The target is a bacterial HicB family antitoxin from a type II toxin-antitoxin system.

Target sequence: MSHKFTAIVQQHGPFWIGWIVEVPGVNGQGSTRRELLDSLRSALRQTLEMNRDDALAAAEPPYEQEMIEVEAP

Starting nanobody binder, numbered sequentially rather than by an antibody scheme: QVQLQESGGGLVQAGGSLRLSCAASGGDRPLLVMAWFRQAPGKAREFAAGITLVPPRTDYEDSVKGRFTISRDNAKNTMYLQMNSLKPEDTAVYYCAAAEVGYGSGKLSGVKYDYWGKGTQVTVSS

Co-folded model of the target and the binder:
């Protein structure tokens, strides 16, 4: 199941602009609403990957990884 | 092609104030993130302050917090940096930077900026 995130979307002149509520540093734009949502999906994926990579690079061995789940708000 | 033009630099005595401007032109897509970087002689360029259109927020480097204020006039596509209580350590070339989208981290210092101005010199004398 894919994770769900909240996008805020607005018109700005002839463009659509927006951002992801749950993940700081993710915004996007497009000529259409669909293009905006595609921009946000791309930026979100890249941000999550980068944040994960940066955090893992900072870990000093020995370490272990554990998966945890939290209930959605 | 987006072009960024800084203005407002100059020579000022310590304790004084300057207001930098960065006018964006040549493109029609929104610039969702804009920032000021600065480079002192012999040092790496460093982030000073940033601002986003959405969500509306600002970030500041710790050494300028409380003294510098970044703002943006969206109708004029222009960003400003009000610099108060200037110190000799603030002497640098100040660069305007912008991106059509900002992503990658929660800090605006980590954004990959697409466009850069040529810079404006700020010199603070004691």

All structures and binding changes here are computed predictions, not laboratory observations.

Q: In the opening round, can isoleucine in place of the binder's Pro55 give a variant predicted to out-bind its parent, the best design so far?

A: No, it falls far short, and the parent stays. Pro55, in CDR2, rests against the target's Trp19, whereas the variant cannot be placed reliably. Proline stiffens loops and stacks well on aromatic rings, and isoleucine may lose both advantages.

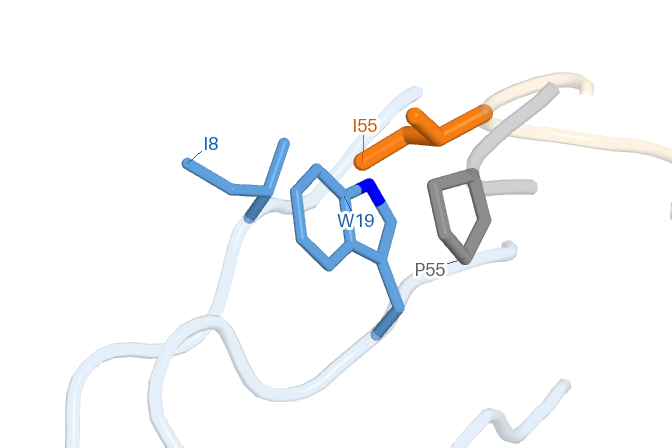
Isoleucine (orange) in place of Pro55 (gray), laid onto the parent's pose, with the target's Ile8 and Trp19 in blue. These views use one predicted model apiece and draw its polar contacts as dashes; the description keeps to bonds found in a majority of the models.

Q: True or false: methionine in place of the binder's Val54 weakens predicted binding.

A: True, so the change is dropped. Val54, in CDR2, lies against the target's strand residues Ile17, Gly18 and Trp19 and makes a backbone hydrogen bond to its Asn27. The methionine variant has no dependable pose. A long, flexible side chain may suit this surface less than a compact, branched one.

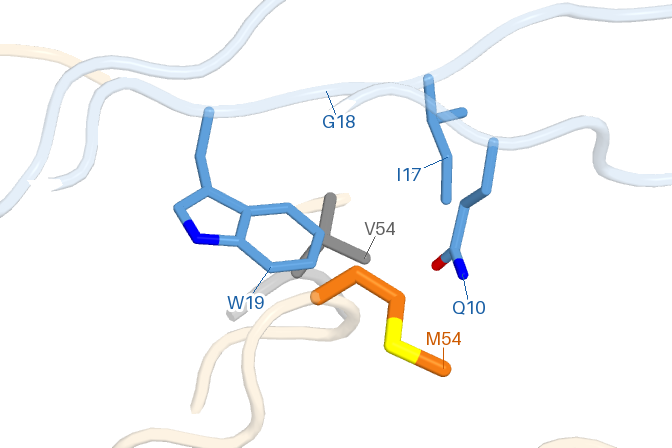
Methionine in place of Val54, with the target's Gln10, Ile17, Gly18 and Trp19.

Q: What does glutamine in place of the binder's Val54 do to predicted affinity?

A: It lowers it, and valine stays. Again the model cannot settle on a bound arrangement. Glutamine is long and flexible too, and its polar amide is probably a poor partner for the target's hydrophobic Ile17 and Trp19.

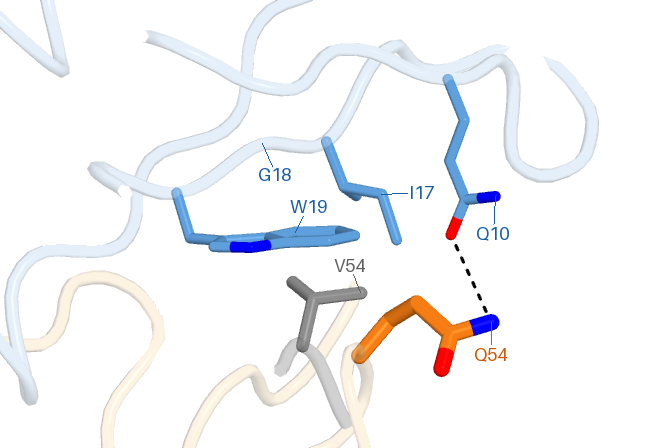
Glutamine in place of Val54, with the target's Gln10, Ile17, Gly18 and Trp19.

Q: Does glutamine in place of the binder's Gly102 strengthen the modelled hold on the target?

A: Yes, and this variant becomes the parent. The CDR3 residue keeps its backbone hydrogen bonding to the target's Asn27 and now also touches the target's Gly25, although the binder's Pro30 loses contact with the target's Ile17. The added packing, or a backbone less floppy than glycine's, may explain the gain.

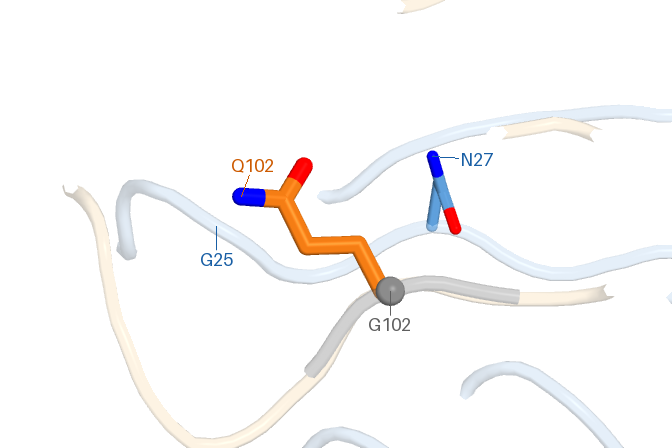
Glutamine in place of Gly102, with the target's Gly25 and Asn27.

Q: Going by predicted binding, would I regret ordering aspartate in place of the binder's Arg29?

A: Probably; binding gets worse, so arginine stays. Arg29, in CDR1, lies against the target's Phe15 and Gln29. Aspartate reaches only Gln29, and the binder's Pro30 loses the target's His12. Both the shorter reach and the reversed charge, with the target's Glu35 nearby, could contribute.

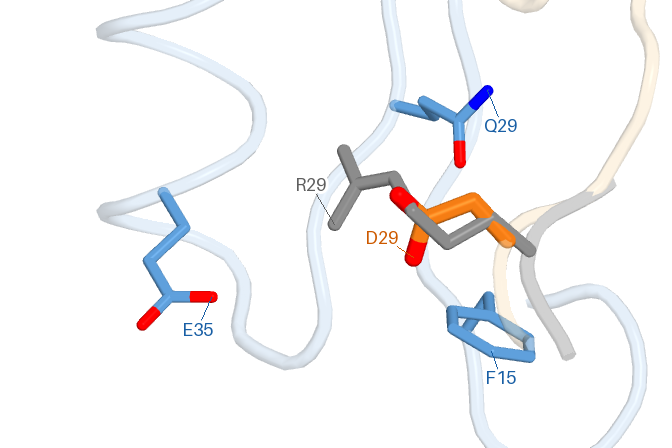
Aspartate in place of Arg29, with the target's Phe15, Gln29 and Glu35.

Q: Proline in place of the binder's Val101: keep or toss, on predicted binding?

A: Toss; binding worsens sharply. Val101 sits against the target's Gly28, between CDR3 residues whose backbones bond to the target's Gln29 and Asn27. No reliable pose emerges with proline, whose ring may bend this stretch out of line with the target's strand.

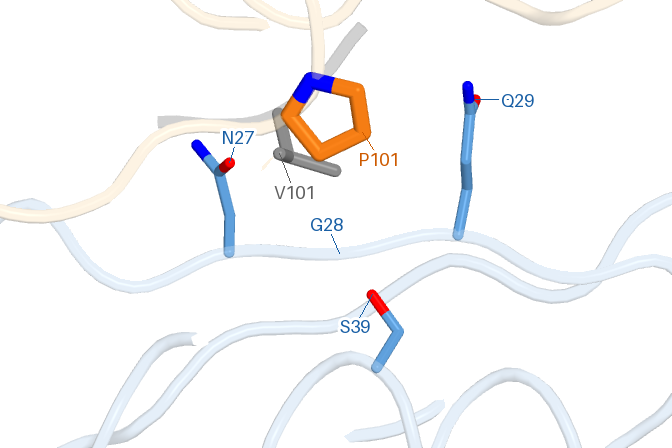
Proline in place of Val101, with the target's Asn27, Gly28 and Gln29.

Q: Is the variant with isoleucine in place of the binder's Leu32 expected to out-bind the parent?

A: No, it falls short and is set aside. Leu32, in CDR1, covers the target's Ile17, Asn27 and Gly28, while isoleucine misses Gly28. The binder's Val54 loses its backbone bond to Asn27, and its Gln102 trades backbone-to-backbone pairing with Asn27 for another hydrogen bond to that residue. The binder's Pro30 regains the target's Ile17, but the shifted branch point seems to unsettle the bonding around Asn27.

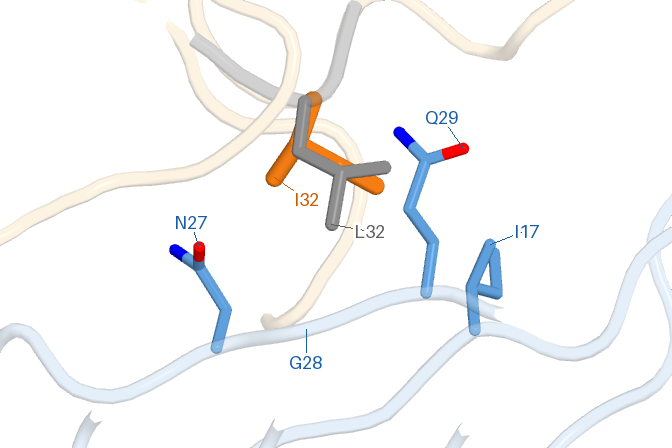
Isoleucine in place of Leu32, with the target's Ile17, Asn27, Gly28 and Gln29.

Q: True or false: isoleucine in place of the binder's Arg29 makes it a weaker binder in the model.

A: True, and the parent is retained. Isoleucine touches the target's Phe15 and Gln29 just as arginine does, so the contacts do not explain the loss. Arginine's charge or length may matter.

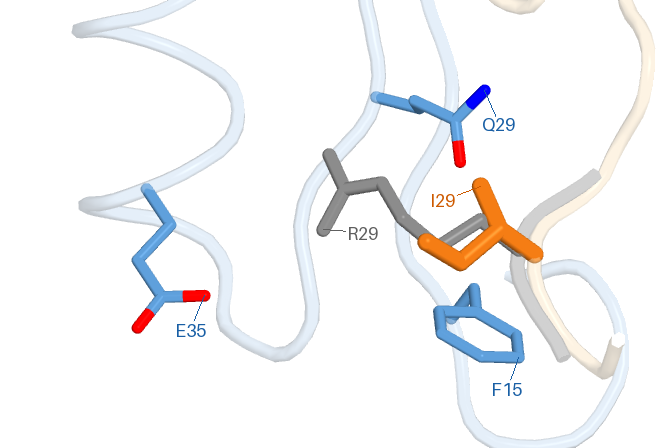
Isoleucine in place of Arg29, with the target's Phe15, Gln29 and Glu35.

Q: What does phenylalanine in place of the binder's Gly104 do to computed affinity?

A: It lowers it greatly, so glycine stays. Gly104, in CDR3, makes a backbone hydrogen bond to Thr47 on a target helix, and the variant has no trustworthy placement. This close approach may leave no room for a ring, or may need a backbone shape that glycine adopts easily.

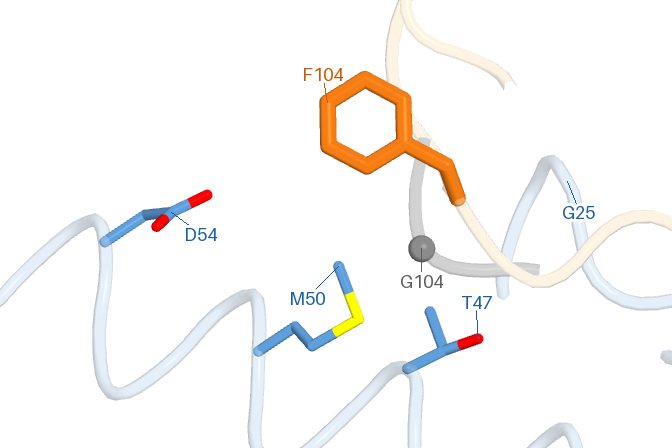
Phenylalanine in place of Gly104, with the target's Gly25, Thr47 and Met50.

Q: Does phenylalanine in place of the binder's Pro30 strengthen predicted binding?

A: No, binding weakens and the change is discarded. Pro30, in CDR1, touches the target's His12, Phe15 and Gln29. Phenylalanine keeps His12, Phe15 and the backbone bond to Gln29, but exchanges packing against Gln29 for Ile17. Meanwhile the binder's Leu32 and Leu53 lose Ile17, and Leu53 also loses His12, suggesting that the ring crowds out its neighbors.

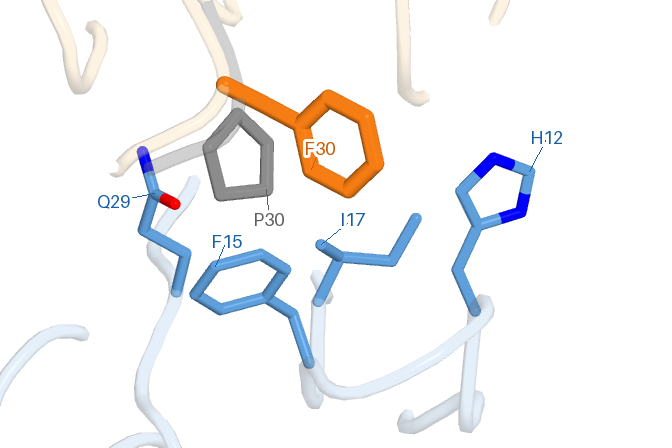
Phenylalanine in place of Pro30, with the target's His12, Phe15, Ile17 and Gln29.

Q: Would I regret ordering glycine in place of the binder's Ser105, judging by the prediction?

A: Not really; binding is about the same, and the parent stands. Ser105, in CDR3, only grazes the target's Gly25, and glycine merely brushes the target's Pro24, Gly25 and Thr47. The serine side chain apparently contributes little.

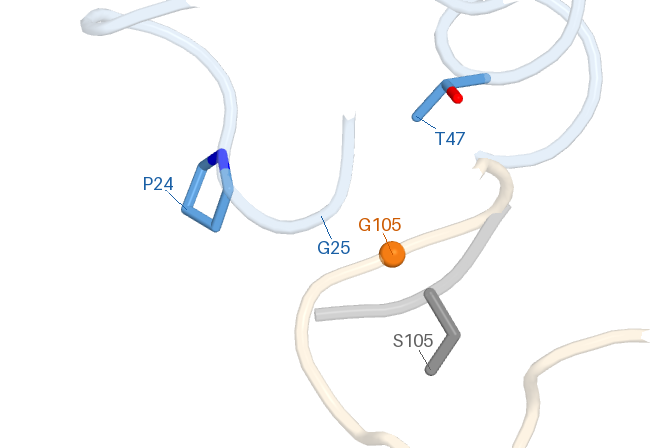
Glycine in place of Ser105, with the target's Pro24, Gly25 and Thr47.

Q: Isoleucine in place of the binder's Val54: keep or toss, on modelled binding?

A: Either, since binding hardly moves; valine is carried forward. Isoleucine preserves contact with the target's Ile17 and Trp19 and the backbone bond to its Asn27, while swapping the target's Gly18 for Gln10. Unlike methionine and glutamine, it branches next to the backbone as valine does, which may be why it is tolerated.

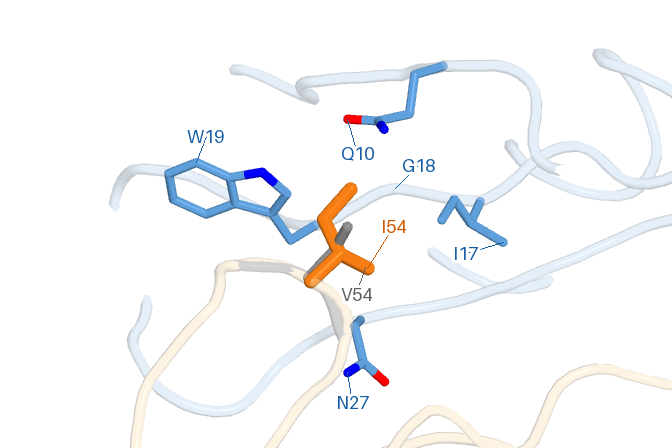
Isoleucine in place of Val54, with the target's Gln10, Ile17, Gly18, Trp19 and Asn27.

Q: Can the variant with arginine in place of the binder's Gly110 out-bind the parent in the model?

A: Yes, it can, and it becomes the parent. Neither residue at this CDR3 position makes lasting contact with the target, so the contacts offer no explanation. A steadier loop or long-range attraction to the acidic target is possible, but both are guesses.

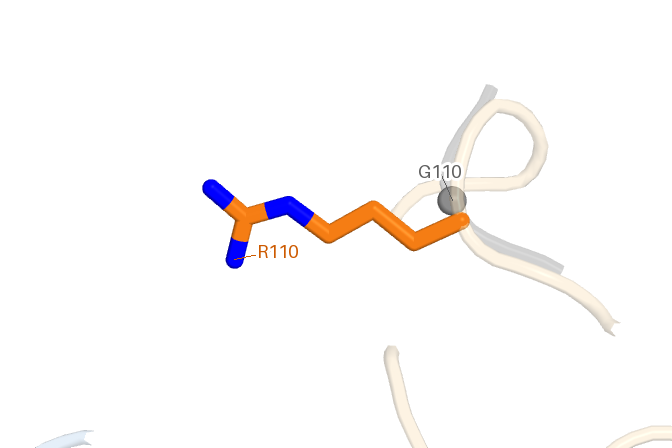
Arginine in place of Gly110, with no target residue close enough to be drawn.

Q: True or false: tyrosine in place of the binder's Arg29 weakens computed binding.

A: True, so arginine remains. Tyrosine keeps the contacts with the target's Phe15 and Gln29, and the binder's Leu32 even gains contact with that glutamine. The loss is not evident from the contacts, though it again fits a preference for a flexible, positively charged side chain.

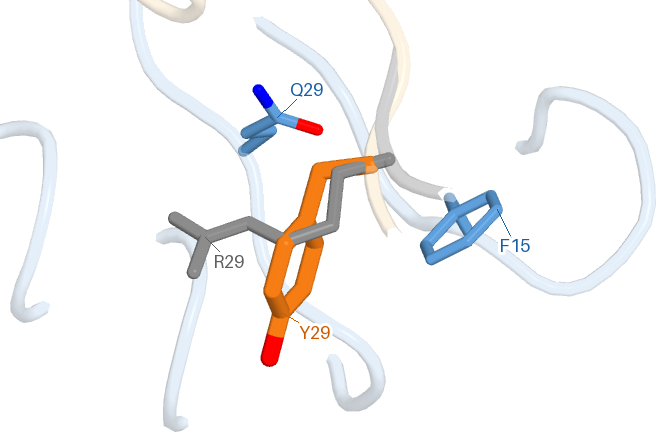
Tyrosine in place of Arg29, with the target's Phe15 and Gln29.

Q: What does proline in place of the binder's Gln102 do to expected affinity?

A: It lowers it steeply, and glutamine stays. Gln102 touches the target's Gly25 and pairs backbone to backbone with its Asn27, while the variant's binding position is uncertain. Proline lacks the backbone NH that both glycine and glutamine offer, so it probably disrupts that pairing.

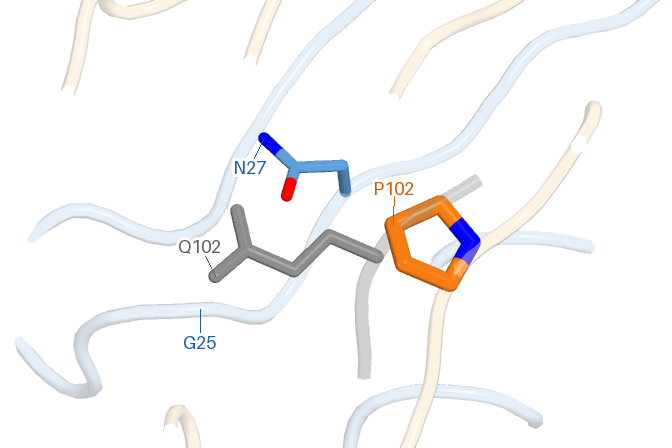
Proline in place of Gln102, with the target's Gly25 and Asn27.

Q: Does leucine in place of the binder's Pro30 strengthen the predicted grip on the target?

A: Yes, and this variant is the new parent. Leucine keeps the target's His12 and Phe15 and the backbone bond to its Gln29, while packing against that glutamine passes to the binder's Leu32. The binder's Arg29 loses Phe15, and its Leu32 and Leu53 lose the target's Ile17, so the gain is not simply more contact. Leucine may fit better than proline while, unlike phenylalanine, leaving Leu53 against His12.

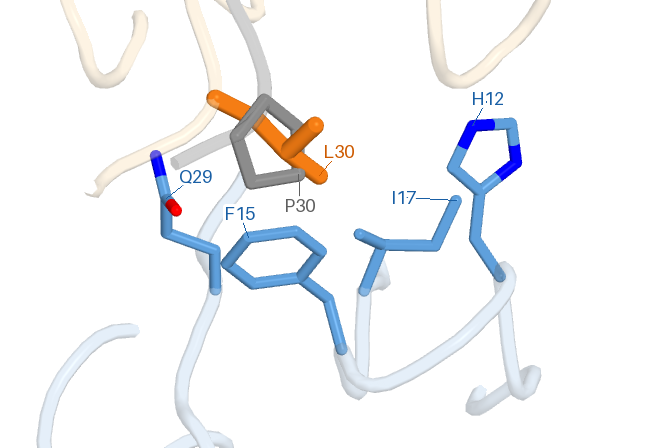
Leucine in place of Pro30, with the target's His12, Phe15, Ile17 and Gln29.

Q: Is threonine in place of the binder's Arg29 something I'd regret ordering, as far as predicted binding goes?

A: Probably; binding gets much worse, and the change is rejected. In this parent, Arg29 rests only against the target's Gln29. Threonine forms a hydrogen bond to it instead, and the binder's Leu32 loses contact with it. That hardly explains so large a drop, but threonine too lacks arginine's length and charge.

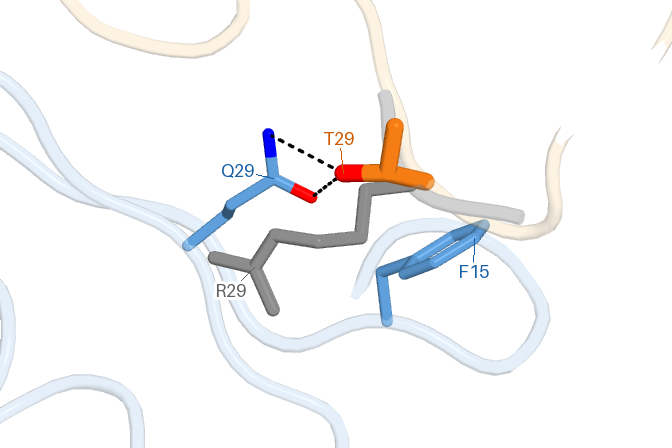
Threonine in place of Arg29, with the target's Phe15 and Gln29.

Q: Tryptophan in place of the binder's Leu30: keep or toss, on computed binding?

A: Toss; binding worsens. Tryptophan retains leucine's contacts and adds a hydrogen bond to the backbone of the target's His12, while the binder's Arg29 regains the target's Phe15. However, the binder's Leu53 loses His12, as it does with phenylalanine here. A bulky ring seems to cost more than it adds.

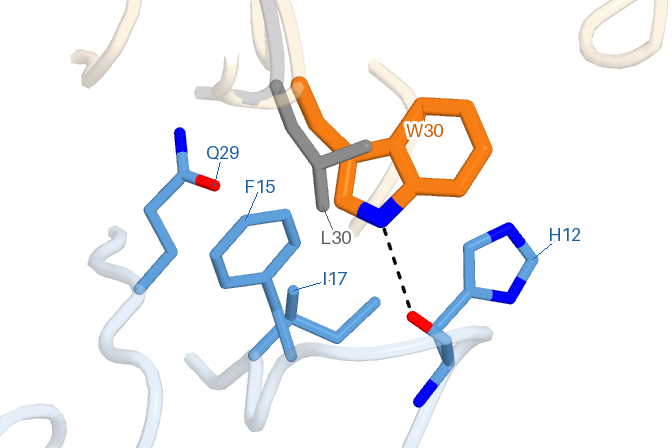
Tryptophan in place of Leu30, with the target's His12, Phe15, Ile17 and Gln29.

Q: Is the variant with asparagine in place of the binder's Leu32 predicted to out-bind the parent?

A: No, it falls far short, and leucine stays. Leu32 now lies across the target's Asn27, Gly28 and Gln29, and the variant yields no convincing complex. Asparagine resembles leucine in shape but is polar, so alongside the isoleucine result it suggests that both shape and hydrophobicity count.

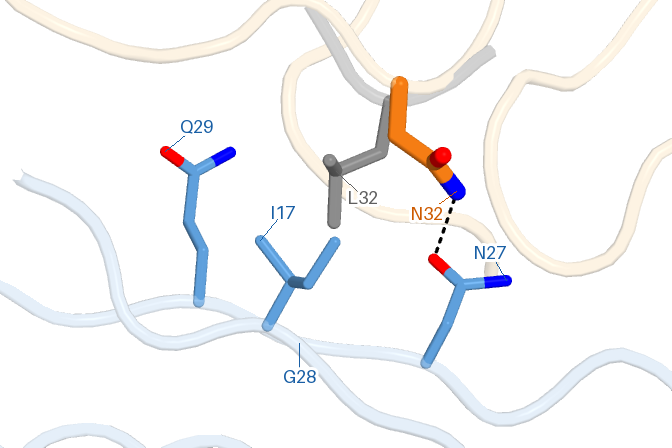
Asparagine in place of Leu32, with the target's Ile17, Asn27, Gly28 and Gln29.

The best design overall carries glutamine in place of Gly102, arginine in place of Gly110 and leucine in place of Pro30. It is predicted to bind far better than the starting nanobody, though its modelled interface is only moderately certain.

Final sequence: QVQLQESGGGLVQAGGSLRLSCAASGGDRLLLVMAWFRQAPGKAREFAAGITLVPPRTDYEDSVKGRFTISRDNAKNTMYLQMNSLKPEDTAVYYCAAAEVQYGSGKLSRVKYDYWGKGTQVTVSS

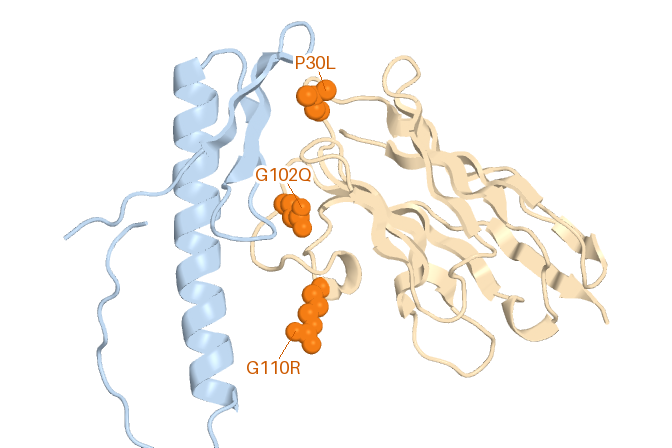
The final complex, with the target in pale blue, the binder in pale orange and the side chains that differ from the start as orange spheres.

For this target, the predictions favor a CDR3 whose backbone, from Glu100 to Gly104, hydrogen-bonds to the target's Gln29, Asn27, Gly25 and Thr47. Within that stretch, they favor valine at 101, glutamine at 102 and glycine at 104, and disfavor proline at 101 or 102 and a bulky ring at 104. The binder's Tyr103 lies against the target's helical Ala43, Gln46 and Met50, but is never varied. Position 105 accepts serine or glycine, and arginine beats glycine at 110 without steady contact.

In CDR1, the predictions favor arginine at 29 over every alternative tried, leucine rather than an aromatic at 30 beside the target's His12 and Phe15, and leucine rather than isoleucine or asparagine at 32. In CDR2, they favor leaving Leu53 against the target's His12, valine or isoleucine at 54 on the target's Ile17 and Trp19, and proline at 55 against that tryptophan. Long, unbranched side chains at 54 are best avoided, as are large rings that gain contacts at their neighbors' expense.